Nanobody design against an SCP domain-containing protein from Planctomycetaceae

Target sequence: MTRMKLRGMVLSLFGCAVLFMGAESGTESKPLTEYKLIQQMYASATNHRARSGMFAQQLDEDLCRQAQAWANNMANRNMMYHGGGEQVVGRGYGSPEACVQGWINSPGHRMWVLGGNGRCGFGVQRSWSGQWYYAGVFR

Starting nanobody (numbered sequentially, not by an antibody scheme): QLQLVESGGGLVQAGGSMRLSCAASGSISGYVIGWHRQAPGKQRELVAAIRGGVTSYDDSVKGRFTISRDNTKNTVYLQMNSLKVEDTAVYYCARWDPARGIYDYWGQGTQVTVSS

Modelled complex:
């Protein structure tokens, strides 16, 4: 389909020029904190925290930008690696929930997901190879 | 604006071979190109991709399909061997947009039909 059309609105969803937010439009892009896959990461992490008697972290737009930029870097290179201030990364999980569970199963990663930091941000990106990359930033 | 046009599809018997071409209107050097397919009633899926000399394949086609490129002809090929009925789909090529992290610049597609 050349163009998505809602009841007149979604087709003109963002309607205009593109700038910012990693690689997204610069006019009126949806905050990363509202993206479905990032919300799924956050909900999964929050549920694990609740089961451990811990308060939800605040999902932070600036931390999501940092995490998403790193996920994009890994996806473009098709390589998992650290280097952008993120504390956890993931590759090849079939869902956000599987990735968060993988982090929980690893003591070095679990210390961040279940840690004492008050804010978090997540990034999720599919690579040109079809592989999925994930990043988490905690502050 | 770069344009991509697929060709080479058609009818082939199971076990047979076919080569698809993705011709670009300009240089493809430095771009990532991916072959995708969409079977009836299914979502479009990545089949194979090539970045310079590095290739990647979906597990369902490994060992049967080979992606390659000819920069002098601005063309990416998909050689499909040992074809199965399940490979029946419209095949599309697209260019990876590294700034947006998605495939875009889709061609119109070429139908591949594998008969038993």
């Amino acid at each position: 389909m050349t163009r998505m059309k809602l009841r007149g609105m979604v087709l003109s969803l963002f309607g205009c020029a593109v700038l910012f937010m990693g690689a997204e439009s610069g006019t009126e892009s949806k905050p990363l904190t509202e993206y479905k896959l990032i919300q799924q990461m956050y909900a999964s992490a929050t549920n694990h925290r609740a089961r451990s008697g811990m308060f939800a972290q605040q999902l932070d737009e600036d931390l999501c930008r940092q995490a998403q930029a790193w996920a994009n870097n890994m996806a473009n290179r098709n390589m998992m690696y650290h280097g952008g201030g993120e504390q956890v990364v993931g590759r090849g999980y079939g869902s956000p929930e599987a990735c968060v569970q993988g982090w929980i199963n690893s003591p070095g990663h679990r210390m961040w997901v279940l840690g004492g930091n008050g804010r978090c941000g997540f990034g999720v990106q599919r690579s040109w190879s079809g592989q999925w990359y994930y990043a988490g930033v905690f502050r | 604006q770069l344009q991509l046009v697929e060709s080479g599809g058609g009818l082939v018997q199971a076990g047979g071979s076919m080569r698809l071409s993705c011709a670009a209107s300009g240089s493809i050097s430095g771009y990532v190109i991916g072959w995708h397919r969409q079977a009836p009633g299914k979502q479009r899926e990545l089949v194979a991709a090539i970045r310079g000399g590095v290739t990647s394949y979906d597990d369902s086609v490994k060992g049967r399909f080979t992606i390659s490129r000819d920069n002098t002809k601005n063309t990416v090929y998909l050689q499909m061997n040992s074809l199965k009925v399940e490979d029946t789909a419209v095949y599309y090529c697209a260019r990876w947009d590294p700034a947006r992290g998605i495939y875009d610049y889709w061609g119109q597609g070429t139908q591949v039909t594998v008969s038993s």

Every structure and binding outcome described here is computed rather than measured.

The CDR3 change A99I in the binder is predicted to leave binding to the target about as it is. Neither alanine nor the larger isoleucine keeps a steady contact, although the pose shifts, so the added hydrophobic bulk seems to find nothing to rest on. The starting design remains the running best.

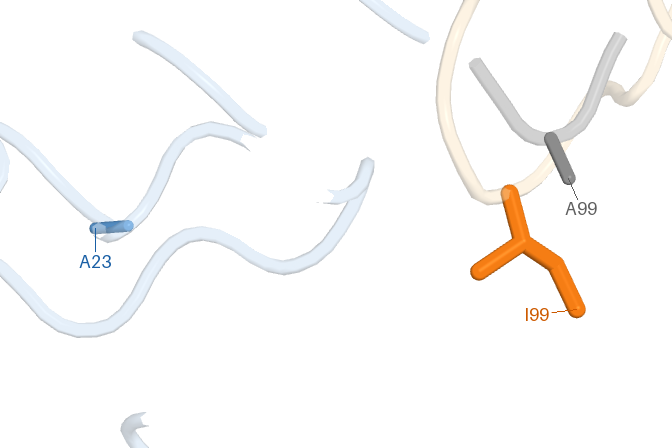
A99I near target A23, with the old side chain in gray, the new one in orange and the target in blue. Here and below, any dashes link polar atoms that lie close in one sampled model; the text follows the consensus of the predictions, so the two can differ.

For G101N, also in CDR3, predicted binding is higher. Glycine offers only a backbone hydrogen bond to target Q125. In a shifted pose, asparagine keeps that bond, lies against target N72 and Q125, and adds a hydrogen bond to target N76. Its amide can both donate and accept hydrogen bonds, which probably suits this patch of target amides. This design becomes the running best.

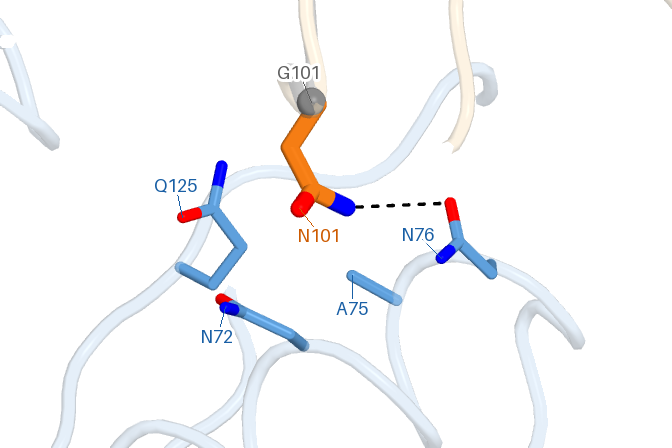
G101N with target N72, A75, N76 and Q125.

The form of the binder with W96E and Y103W in CDR3 is expected to grip the target far less tightly. Before the changes, W96 hydrogen-bonds to target N76 and rests on S127 and W128, while binder Y103 lies against target W128 and bonds to its backbone. Afterwards the binder cannot be placed reliably, so its new contacts are unknown. Trading a large ring for a charged group plausibly costs packing, but the two changes cannot be judged separately. Neither is kept.

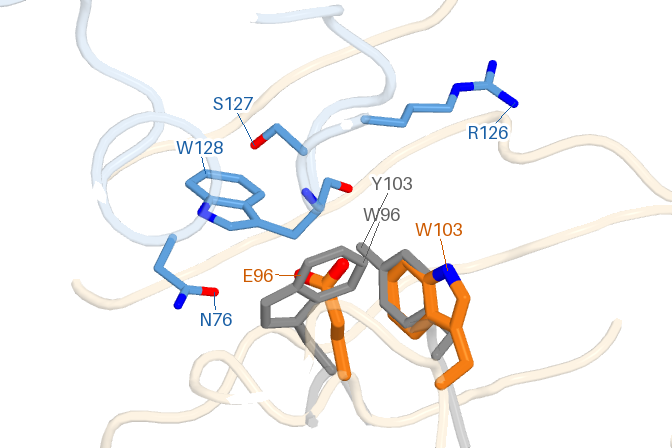
W96E and Y103W with target N76, R126, S127 and W128.

Together, V32P in CDR1 and D104G in CDR3 are predicted to strengthen binding. Proline sits against target W128 as valine does, offering the ring a compact nonpolar surface, and binder position 104 has no lasting contact in either form. The pose shifts, but these contacts do not explain the gain or show which change supplies it. Both join G101N in the running best.

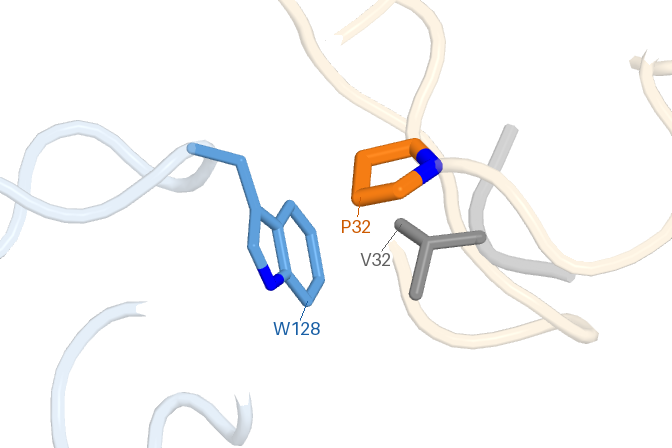
V32P beside target W128.

For the CDR3 pair P98H and Y103N, modelled binding is much lower. The pose moves, and histidine keeps proline's backbone hydrogen bond to target N76 while also leaning on that residue. N103, however, loses both the tyrosine's packing against target W128 and its bond to the W128 backbone. That loss is the likelier cause, though the pair does not isolate it. Both changes are dropped.

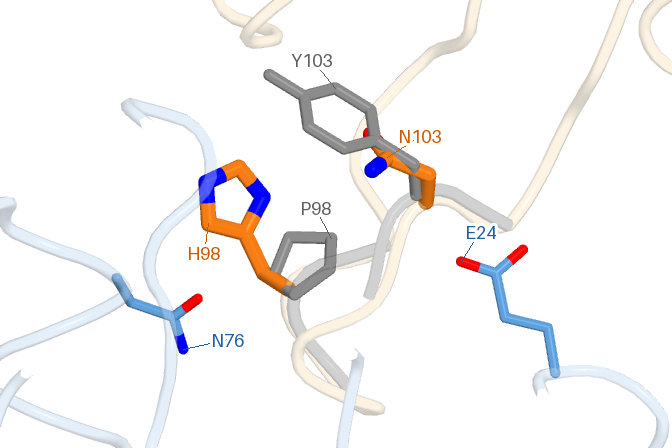
P98H and Y103N with target E24 and N76.

The form with P98F and Y105I, both in CDR3, is predicted to grip the target more tightly. Phenylalanine retains the backbone bond to target N76 and adds packing against it, plausibly because a broad ring can cover an exposed side chain on the helix. Binder position 105 makes no steady contact before or after, although an indirect contribution is possible. Both changes enter the running best.

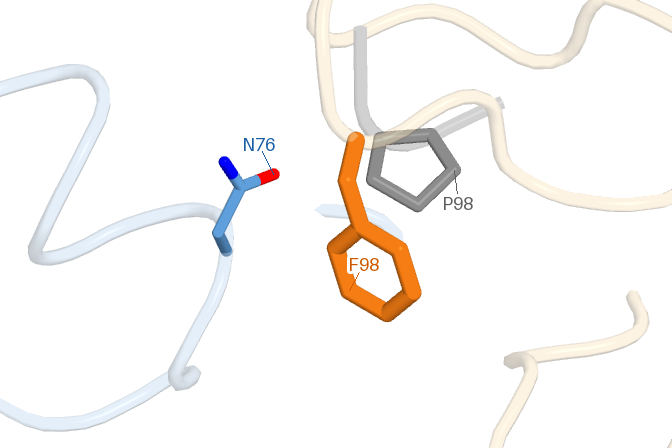
P98F beside target N76.

The single change F98S is predicted to weaken binding. Serine still makes the backbone hydrogen bond to target N76, but the packing against that residue disappears. This suggests that the phenylalanine side chain contributes something beyond what the main chain provides. The running best keeps F98.

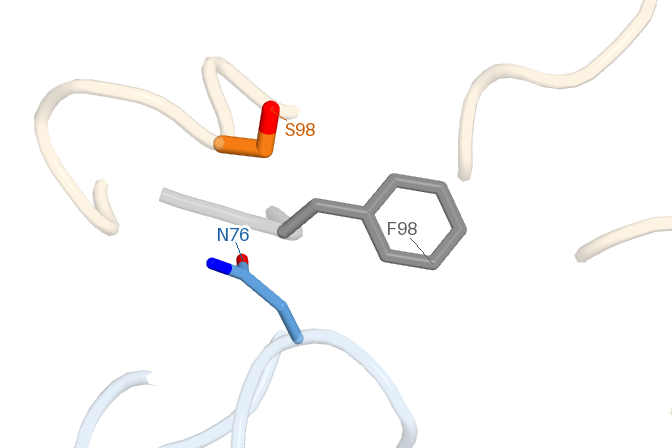
F98S beside target N76.

For the reversion N101G, computed binding is lower. In the running best, N101 hydrogen-bonds to the side chain and backbone of target N72 and to target N76, and it nestles against N72 and Q125. With glycine the pose shifts and only the backbone bond to target Q125 survives, which supports a real role for the amide's network of bonds. N101 stays.

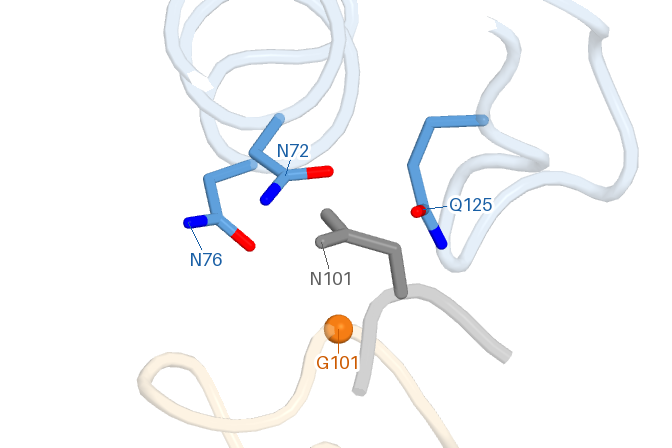
N101G with target N72, N76 and Q125.

The N101D form is expected to hold the target far less tightly. Aspartate still hydrogen-bonds to target N72, N76 and Q125 and rests on N72, but it loses the bond to the N72 backbone and the packing against Q125. The pose shifts, and binder F98 also loses its backbone bond to target N76. Aspartate has nearly the shape of asparagine, so the likely trouble is its charge and its inability to donate a side-chain hydrogen bond to a backbone carbonyl. The change is discarded.

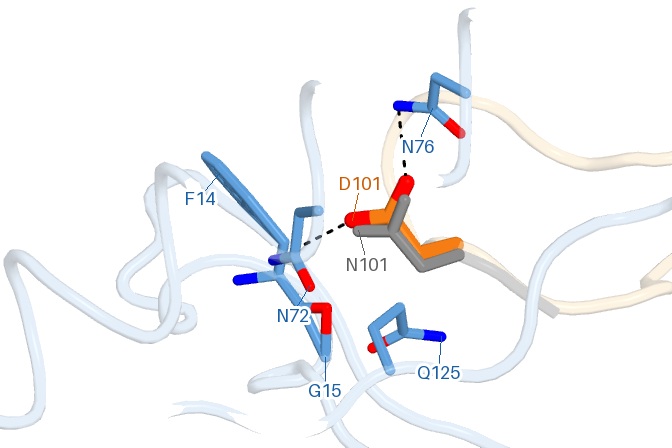
N101D with target F14, G15, N72, N76 and Q125.

The CDR2 change S56G, combined with N101G, is predicted to weaken binding greatly. Binder S56 sits against target S129 and hydrogen-bonds to its backbone, whereas glycine only grazes it. Binder position 101 is again left with just its backbone bond to target Q125. The drop is larger than for N101G alone, suggesting that the serine's small hydroxyl side chain helps hold the target loop. The running best is unchanged.

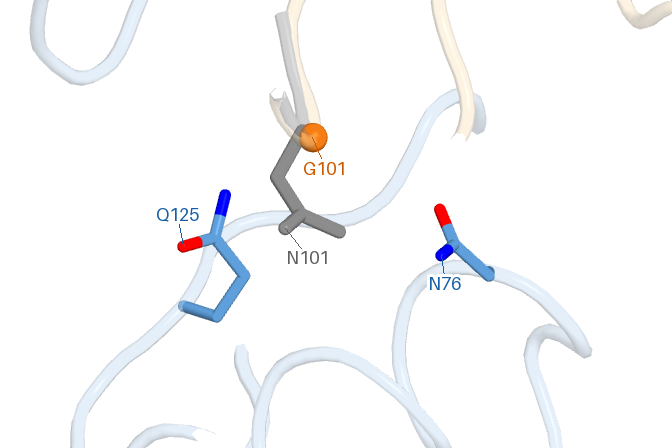
N101G with target N76 and Q125.

For W96Y with F98P, predicted binding is much lower. Tyrosine preserves the packing against target S127 and W128 but lacks tryptophan's hydrogen bond to target N76. Proline keeps the backbone bond to N76 but gives up the packing there. Both changes thus loosen the hold on the same target residue, which may account for the size of the loss. Neither is carried forward.

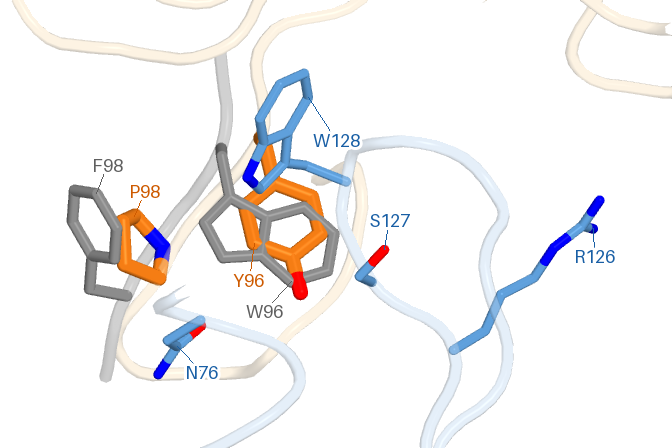
W96Y and F98P with target N76, R126, S127 and W128.

The binder carrying F98N and N101G is modelled as gripping far less tightly. In a shifted pose, N98 both touches target N76 and keeps the backbone bond to it, while G101 retains only its bond to target Q125. Since the result is worse than for N101G alone, a small polar amide at position 98 appears to be a poor substitute for the ring, even with the same kinds of contact. Both changes are set aside.

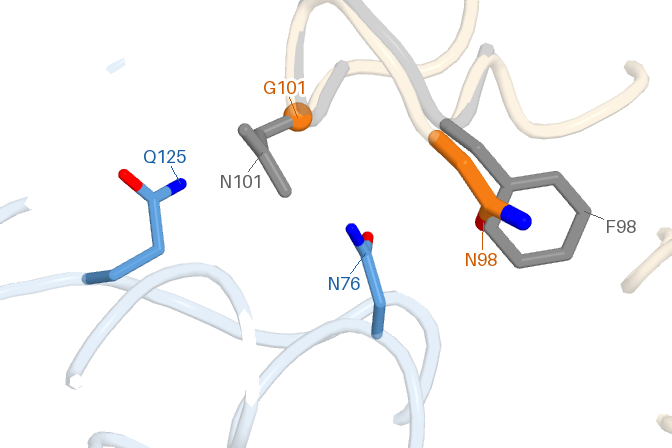
F98N and N101G with target N76 and Q125.

The CDR2 change R51W is predicted to weaken binding. In the running best, arginine lies along target W128 and hydrogen-bonds to the backbone of target N76. Tryptophan keeps the W128 contact but loses the bond, and the pose moves. A long, flexible side chain with a donor at its tip seems better able to bridge the target's loop and helix than a rigid ring. R51 is retained.

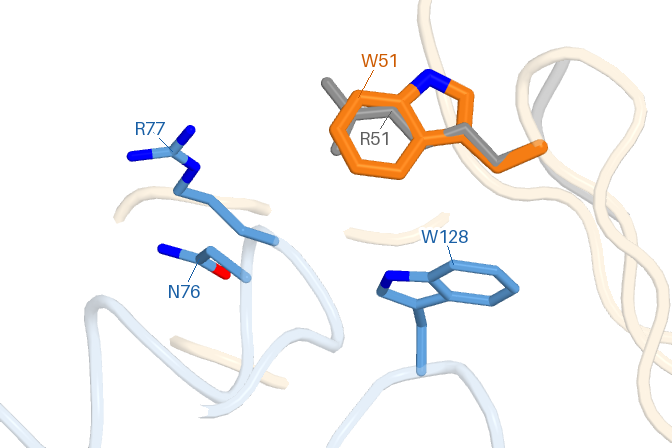
R51W with target N76, R77 and W128.

For W96Y with R100I in CDR3, computed binding is much lower. Y96 again rests on target S127 and W128 without bonding to N76. Binder R100 has no steady contact, and isoleucine merely brushes target F20. Both designs containing W96Y fare badly, which points to the missing hydrogen bond, although that change is never tested alone. The running best stands.

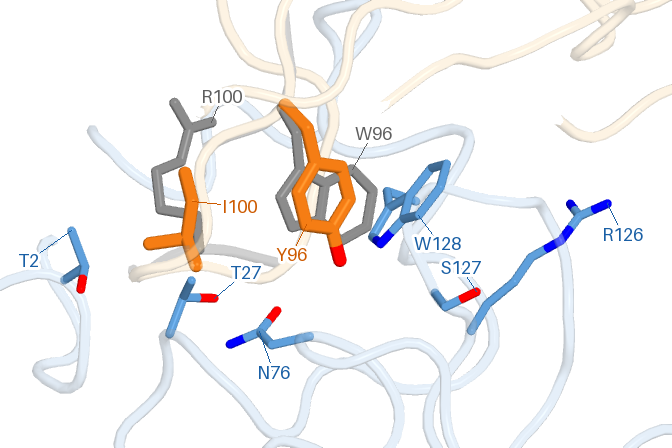
W96Y and R100I with target T2, T27, N76, R126, S127 and W128.

The Y103D form is predicted to grip the target far less tightly. It removes the tyrosine that lies against target W128 and bonds to its backbone, and no reliable pose emerges for the new binder. A short, charged side chain probably supplies neither the ring surface nor the reach needed here. The change is not kept.

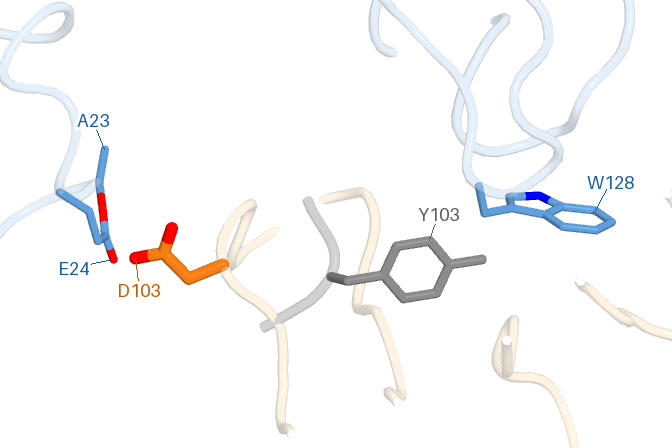
Y103D with target A23, E24 and W128.

The best design overall carries V32P, P98F, G101N, D104G and Y105I. It is predicted to bind far better than the starting nanobody, and its interface is modelled with confidence.

Final sequence: QLQLVESGGGLVQAGGSMRLSCAASGSISGYPIGWHRQAPGKQRELVAAIRGGVTSYDDSVKGRFTISRDNTKNTVYLQMNSLKVEDTAVYYCARWDFARNIYGIWGQGTQVTVSS

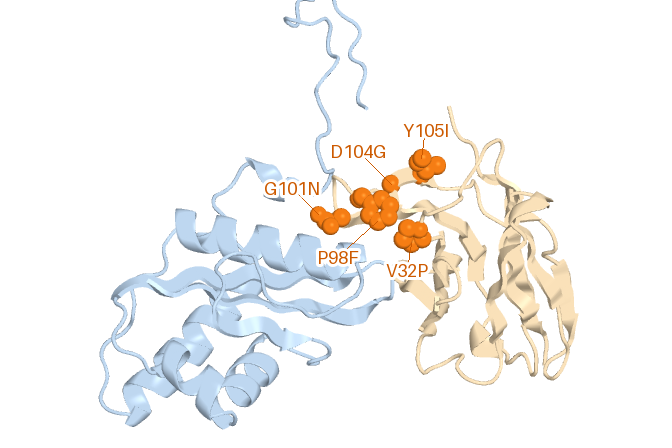
The whole final complex, with the target in pale blue, the binder in pale orange and the side chains that differ from the start as orange spheres.

The predictions favor a binder that holds two parts of this target at once. One is the loop at target W128 and S129. Binder P32, A49, R51, V54, W96 and Y103 surround W128, while binder L46 and S56 meet S129. The preferred side chains here often combine packing with a hydrogen bond: tyrosine at 103 and, on less direct evidence, serine at 56 both bond to the loop's backbone.

The other is the amide patch of target N72, N76 and Q125. It favors a neutral donor and acceptor, asparagine, at binder position 101, and phenylalanine at 98 to cover N76. Arginine at 51 and, apparently, tryptophan at 96 tie the two parts together, each touching target W128 and bonding to target N76. Binder P32, G104 and I105 arrive in paired changes, so their individual worth is unknown.

The predictions argue against aspartate at binder positions 101 or 103, against shrinking 98 or 101, and probably against glycine at 56. They also disfavor aromatic replacements at 51 and, most likely, 96 that keep the packing but sacrifice the hydrogen bond. Isoleucine at 99 brings no predicted gain.